# Mutating a nanobody against ribosomal protein uL24

The starting design was a 123-residue nanobody set against the strands and nearby loops of uL24, a large ribosomal subunit protein from Cytophaga hutchinsonii. Its CDR3 loop supplied most of the contacts, with help from CDR1, CDR2 and the framework. Every structure and binding outcome here was computed, not measured.

Target sequence: MASNKQTKLHVRTGDNVIVISGDDKRKSGKVLSVDKENQKAIVEGINIVTKHNKPTANVPNGGIVKKEAPIHISKLMIADPKTGKATRIGRKEDKNGKMVRYAKQSGEVIK

Starting nanobody: EVQLLESGGGEVQPGGSLRLSCAASGFTFSNYIDSWYRQAPGKQREWVSVIADDGTIEYAESVKGRFTISRDNAKNTLYLQMSSLRAEDTAVYYCVRRPGLIGGGYYSYYDYWGQGTLVTVKP

Here is the predicted structure of the unmutated complex.
């Protein structure tokens, strides 16, 4: 039996997602990384924060760094590959017996 | 100094293969989200592939099955093996290194982009 932290997450690296709550609501982007332990993701262009950094080897002059802060996956829904709208997902077997995700609204397979 | 240097681009016939390399140097953090992006003339830059900070590898649907991303940590080099190339793969290809989410260094460092290497698939 898988542990609670192994509950399948509805988002994966590479997914196109839509933000459904918070300051970035209705914006979309590609999932770049998923922190499964904390159920957070980095989404390109989403949840941008500004940090004022001291000089380091990688930022020798110091300065302002704008980065996508992690966003909790509960604020994200998959963008339906056919309609582009936020969709709930389901799972089914494909023709080869492999489990795939599909958009419930359009029925389209996701990835 | 931090540097990403792409190489391996060039002209190739349809159906051909190329291997792109991205030599990384000067990085002081050790956990990465390493990606390839590409930009065709007149088009927006698009994501191609990633090795995420947990080791997960993913590809854009348009390249899945044809491209393979890999990384040699001993050589600090990211690769993109491209095969079955098509005209629509013509683009400047960029490697991108982002600090990983886990480990606390994410906010202390920029995302870094290479200068790009041109891939042209000729008829």
């Amino acid at each position: 039996m898988a542990s609670n932290k192994q509950t399948k997450l509805h988002v994966r690296t590479g997914d196109n997602v839509i933000v459904i709550s918070g300051d970035d609501k209705r914006k979309s982007g590609k999932v770049l990384s998923v922190d499964k332990e904390n159920q957070k993701a980095i989404v390109e262009g989403i949840n941008i924060v500004t940090k004022h950094n001291k000089p380091t080897a990688n930022v020798p002059n110091g300065g302002i760094v704008k980065k996508e802060a992690p966003i909790h996956i509960s604020k994200l829904m998959i963008a339906d590959p056919k309609t582009g709208k936020a969709t709930r997902i389901g799972r089914k077997e494909d023709k080869n017996g492999k489990m795939v995700r599909y958009a419930k609204q359009s029925g389209e397979v996701i990835k | 100094e931090v540097q990403l240097l792409e190489s391996g681009g060039g002209e190739v016939q349809p159906g051909g293969s190329l291997r792109l390399s991205c030599a990384a140097s000067g990085f002081t953090f050790s956990n990465y989200i390493d990606s390839w992006y590409r930009q065709a003339p007149g088009k927006q830059r698009e994501w191609v592939s990633v090795i995420a900070d947990d080791g997960t590898i993913e590809y854009a649907e348009s390249v899945k099955g044809r491209f393979t991303i890999s990384r040699d940590n001993a050589k600090n080099t990211l690769y993109l093996q491209m095969s079955s190339l098509r005209a629509e793969d013509t683009a400047v290809y960029y490697c991108v290194r982002r600090p990983g989410l886990i480990g606390g260094g994410y906010y202390s460092y920029y995302d870094y982009w290479g200068q790009g290497t041109l891939v042209t698939v000729k008829p």

Numbering runs sequentially along each chain, without an antibody scheme. In CDR3, Arg98 paired with target Glu44, Leu101 lay against target Ile42, and Asp111 formed a salt bridge with target Lys67. Several tyrosines spread across the surface nearby. Binder Asp53 and Tyr37 hydrogen-bonded to target Ser33 and Glu44, respectively.

Each variant was built from and compared with the best design so far, called the reference.

## R98G and Y110F

Modeled together, R98G and Y110F appeared to impair binding severely. Binder Arg98 had touched target Leu32 as well as Glu44, while binder Tyr110 had rested on target Val59 and Val65. The variant could not be placed reliably, and this pair alone could not show which mutation was responsible.

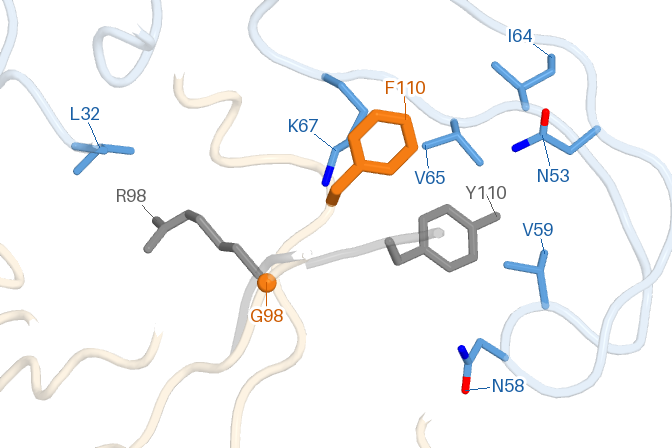
R98G and Y110F overlaid on the reference pose near target Leu32, Val59 and Val65, with old side chains gray, new ones orange and target residues blue. The close-ups each come from a single predicted structure, whose polar contacts are dashed; some don't hold up in repeat predictions, and the text doesn't count them.

## R98Y

Compared with the reference, the binder carrying R98Y showed a large loss of predicted affinity. No dependable pose emerged. Tyrosine retains bulk but lacks a positive charge, so losing the salt bridge to target Glu44 was a plausible cause.

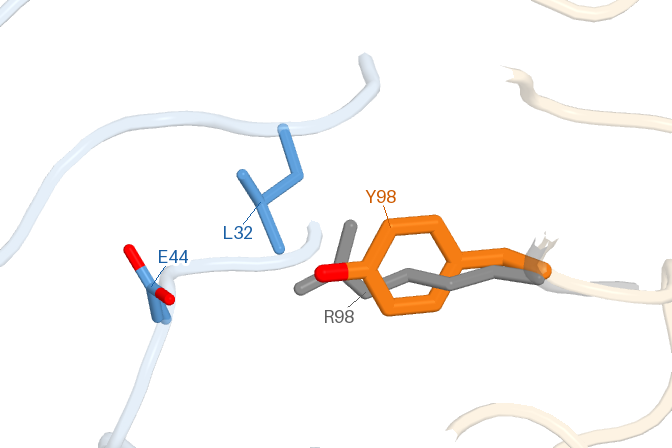
R98Y overlaid on the reference pose beside target Leu32 and Glu44.

## Y110F

After Y110F, predicted affinity stayed about level, and the reference stood. Without the hydroxyl, the ring kept target Val65 but lost Val59, while the backbone of binder Tyr106 gained a hydrogen bond to target Lys67. This pointed to R98G as the damaging half of the earlier pair.

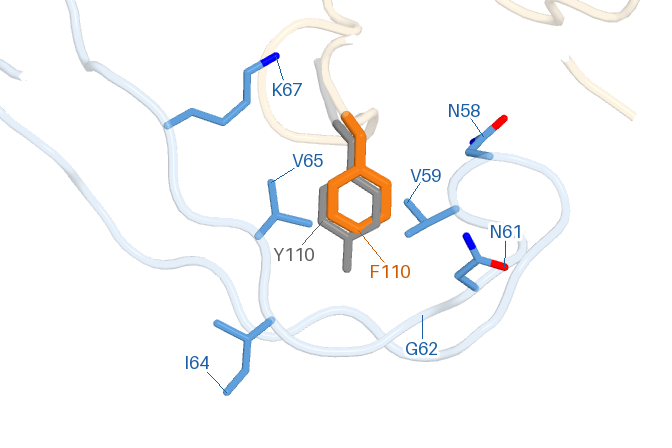
Y110F near target Val59, Val65 and Lys67.

## L101I and D111N

Under L101I and D111N, predicted binding was better, and both were carried forward. Binder Ile101 kept leucine's contacts with target Asp35, Ile42 and Pro70 and added Ser33 and Ala41. Binder Asn111 gave up the salt bridge to target Lys67 but hydrogen-bonded to Glu68, whose negative charge had sat close to the old aspartate.

Elsewhere, binder Ile33, Ala52 and Glu58 gained contacts while Tyr106 lost some. Broader packing or relief of charge repulsion could have explained the gain, but neither mutation was tested alone.

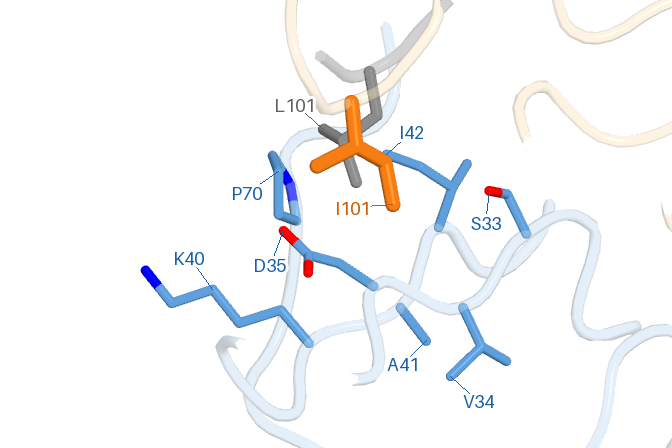
L101I among target Ser33, Asp35, Ala41, Ile42 and Pro70.

## D53H and T56Q

The D53H and T56Q changes seemed to hurt predicted binding. In CDR2, His53 still hydrogen-bonded to target Ser33, while Gln56 only grazed target Thr13, where threonine had packed. These small differences did not clearly explain the loss.

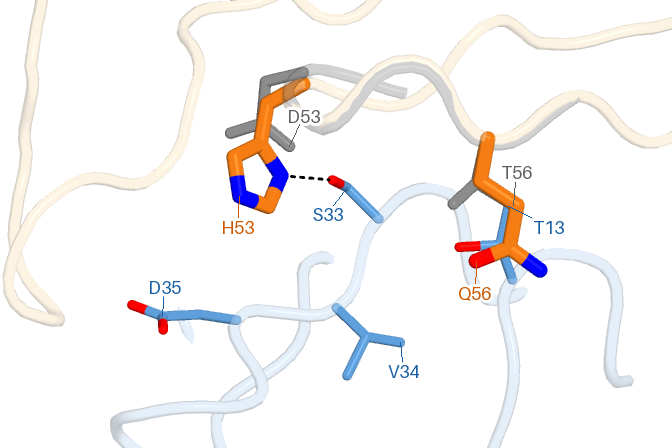
D53H and T56Q near target Thr13 and Ser33.

## N111G

My read on the N111G prediction was a probable loss of affinity. Glycine gave up the hydrogen bond to target Glu68, and a new contact between binder Ile102 and target Asp35 did not compensate. The asparagine apparently offered more than the mere absence of a negative charge.

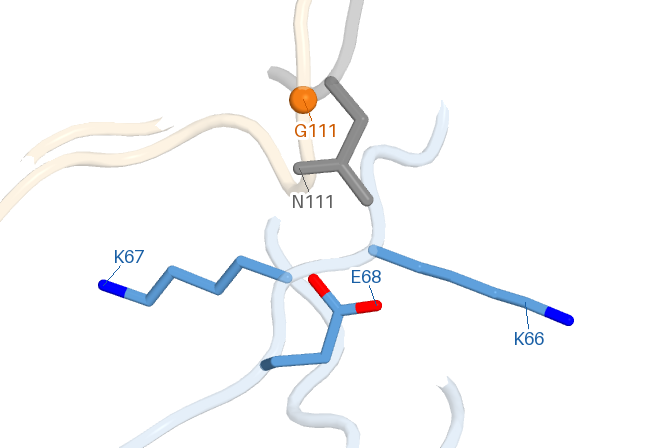
N111G beside target Lys66, Lys67 and Glu68.

## I33V and I102W

The model with I33V and I102W suggested greatly weakened binding. In CDR1, the shorter Val33 touched target Leu32 in place of Ser33 and Ile42. Binder position 102 had no lasting target contact before or after. Either lost packing or a bulky tryptophan disturbing CDR3 could have been responsible.

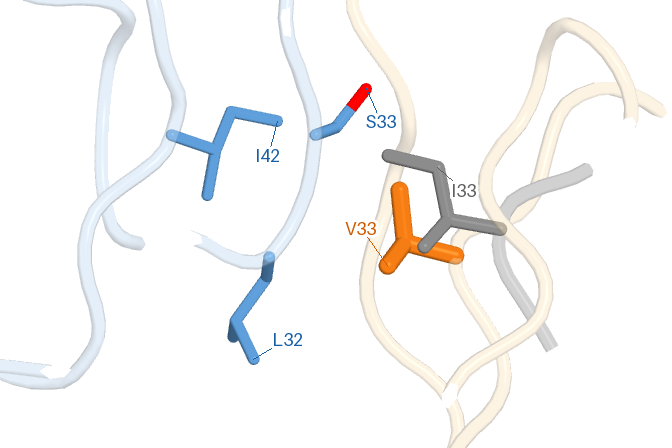
I33V near target Leu32, Ser33 and Ile42.

## R98H

Against the reference, R98H showed a steep drop in computed affinity and no convincing pose. In this reference, binder Arg98 lay against target Leu32 and paired with Glu68. Histidine, shorter and mostly neutral, probably could not replace that salt bridge.

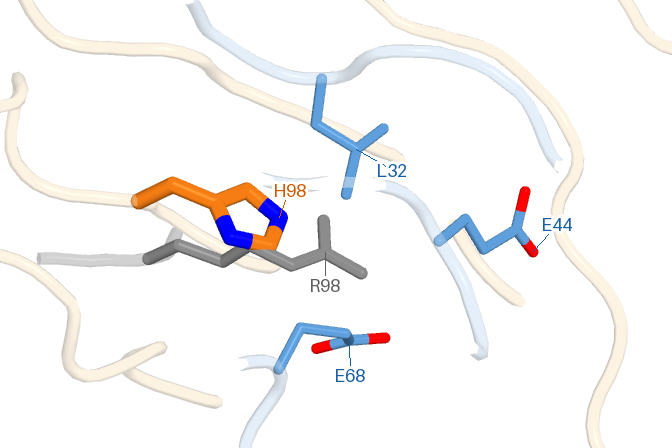
R98H with target Leu32, Glu44 and Glu68.

## Y110W

After Y110W, the binder gained predicted affinity and became the reference. Tyrosine had hydrogen-bonded to target Asn53 and touched Val65, whereas tryptophan settled against target Ile48 and Lys66. Its larger ring may have covered more nonpolar surface, including the lysine's hydrocarbon stem.

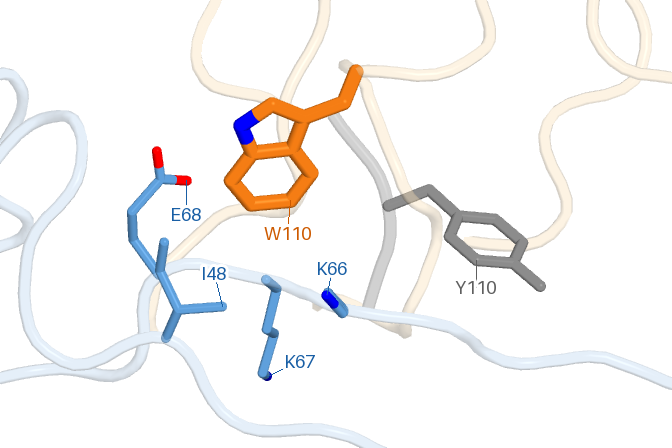
Y110W near target Ile48 and Lys66, with the old binder overlaid on the new pose.

## R98P

Under R98P, modeled binding was far worse, with no trustworthy placement on the target. Binder Arg98 had been bridging both target Glu44 and Glu68. Proline cannot pair with either, and it may also have distorted the start of CDR3.

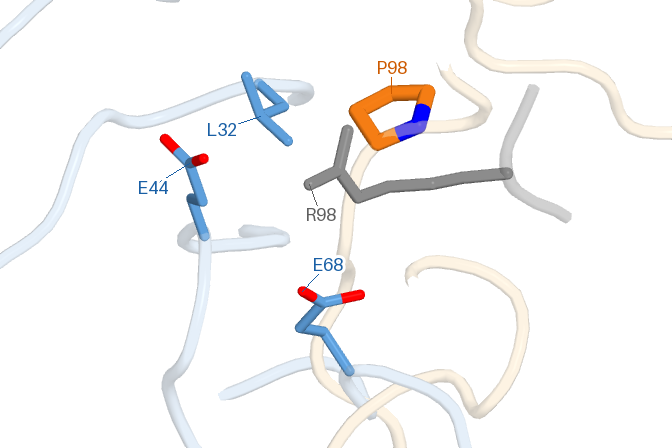
R98P overlaid on the reference pose near target Leu32, Glu44 and Glu68.

## Y109G

The Y109G change seemed to help predicted binding and was kept. Tyrosine had packed against and hydrogen-bonded to target Glu68. With glycine, the pose shifted: the backbones of binder Gly109 and Tyr106 both hydrogen-bonded to target Lys67, and Tyr106 also gained contacts with target Ala69 and Pro70. Removing a side chain may have let the loop lie closer along the target strand.

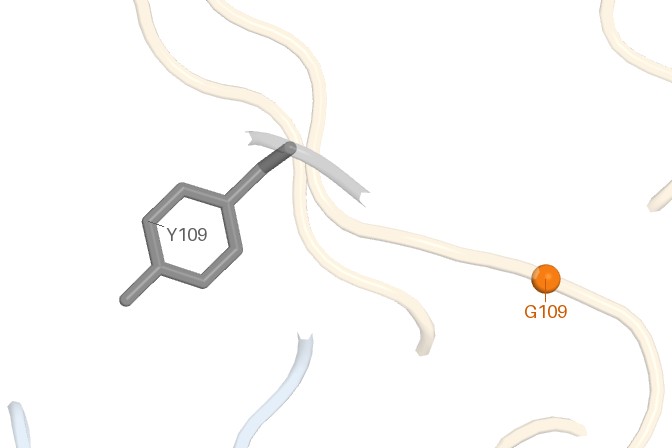
Y109G, with the old binder overlaid on the new pose.

## W110F

I read the W110F prediction as probably no real difference, and tryptophan stayed. In the shifted pose, binder Trp110 spanned target Val49, Thr50, Lys51, Val65, Lys66 and Lys67. Phenylalanine lost Val49 and Thr50 but held the rest, suggesting that a smaller ring covered the important part of this patch.

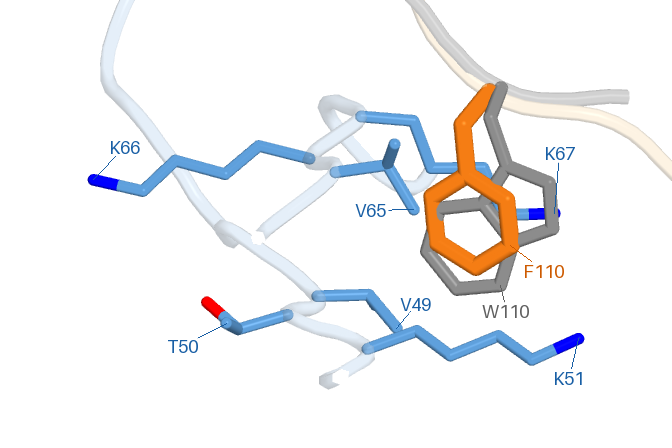
W110F against target Val49 to Lys51 and Val65 to Lys67.

## T56Q

Modeled alone, T56Q appeared to leave binding essentially unaffected and was not kept. Both side chains rested on target Thr13. That made D53H the likelier cause of the earlier CDR2 loss, although the reference had since changed.

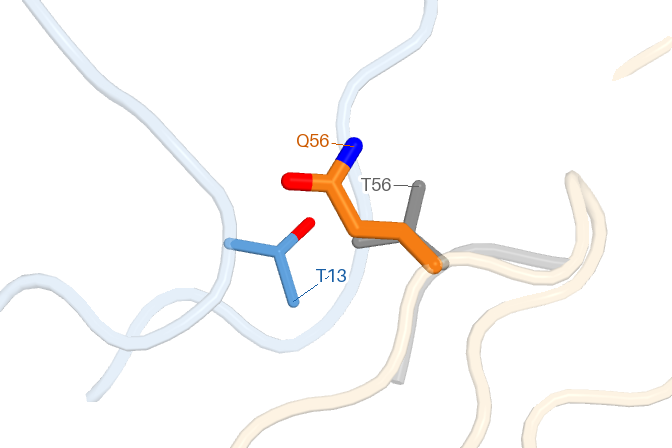
T56Q beside target Thr13.

## Y106I and N111D

Relative to the reference, the binder carrying Y106I and N111D showed a large loss of predicted affinity. Binder Ile106 gave up tyrosine's contacts along target Lys67 to Pro70. Binder Asp111 regained the salt bridge to target Lys67, but lost the hydrogen bonds to Lys66 and Glu68 and again faced the glutamate's charge. Binder Ile101 and Trp110 also lost some packing. The two mutations' effects could not be separated here.

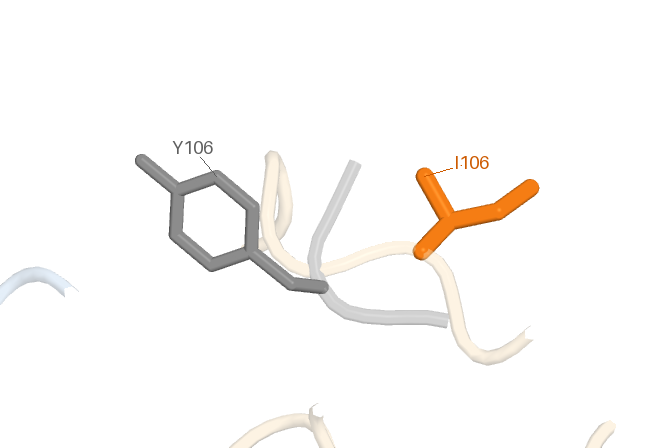
Y106I, with the old binder overlaid on the new pose.

## A52Y

After A52Y, expected affinity fell sharply, and the binder found no reliable pose. Its Ala52 had sat against target Ser33, probably in a space too tight for an aromatic ring.

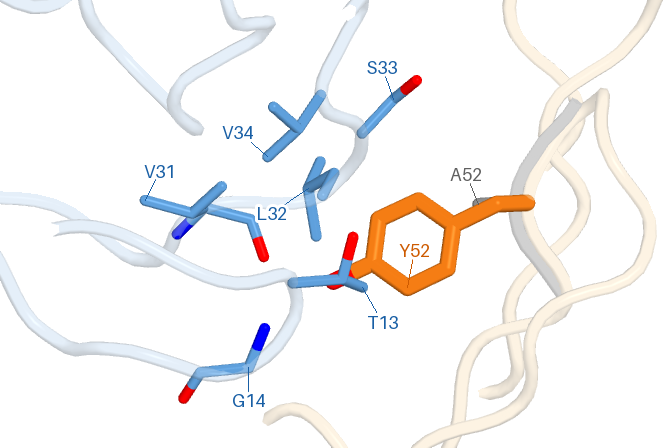
A52Y overlaid on the reference pose near target Thr13, Leu32 and Ser33.

## Y106Q

Under Y106Q, predicted binding was about the same, and tyrosine stayed. Glutamine held none of the contacts along target Lys67 to Pro70, and binder Asn111 lost a hydrogen bond to target Lys66. However, binder Tyr107 gained packing on target Lys67 and hydrogen bonds to the backbones of Glu68 and Ala69, apparently compensating. This cast suspicion on N111D in the earlier pair, though isoleucine need not behave like glutamine.

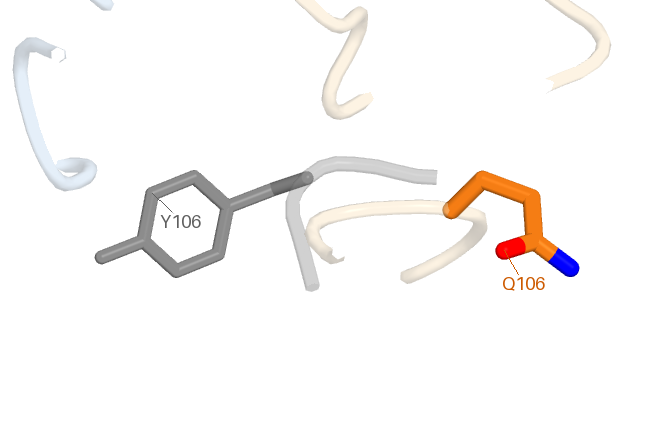
Y106Q, with the old binder overlaid on the new pose.

## The final design

The best design carried L101I, Y109G, Y110W and D111N. It was predicted to bind far better than the start, with a confidently modeled interface.

Final nanobody: EVQLLESGGGEVQPGGSLRLSCAASGFTFSNYIDSWYRQAPGKQREWVSVIADDGTIEYAESVKGRFTISRDNAKNTLYLQMSSLRAEDTAVYYCVRRPGIIGGGYYSGWNYWGQGTLVTVKP

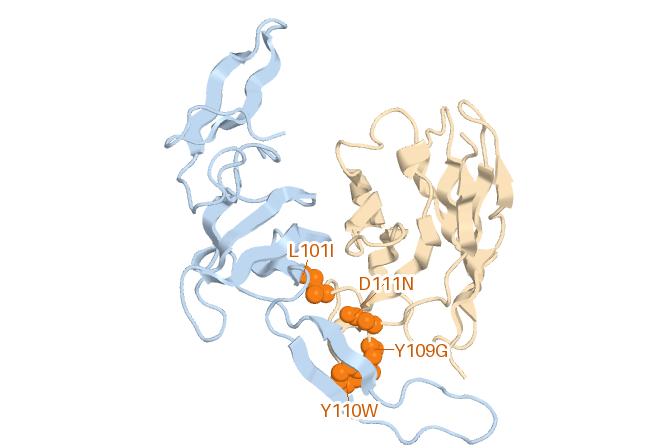
The final complex, with the target pale blue, the binder pale orange and the side chains that differ from the start as orange spheres.

## What this target wants

The predictions favored arginine at binder position 98, within reach of target Leu32, Glu44 and Glu68. Along target Val65 to Glu68, they favored a CDR3 with glycine at 109 for backbone contact, an aromatic ring at 110 (tryptophan or, in the final pose, phenylalanine) and a neutral, hydrogen-bonding asparagine at 111. Around target Ser33 and Ile42, the preferred binder offered isoleucines at 33 and 101, a small alanine at 52 and aspartate at 53. Binder positions 56 and 106 tolerated glutamine.

The predictions argued against replacing binder Arg98, putting a large ring at 52 or removing the side chain at 111. Less certainly, they also disfavored a negative charge beside target Glu68.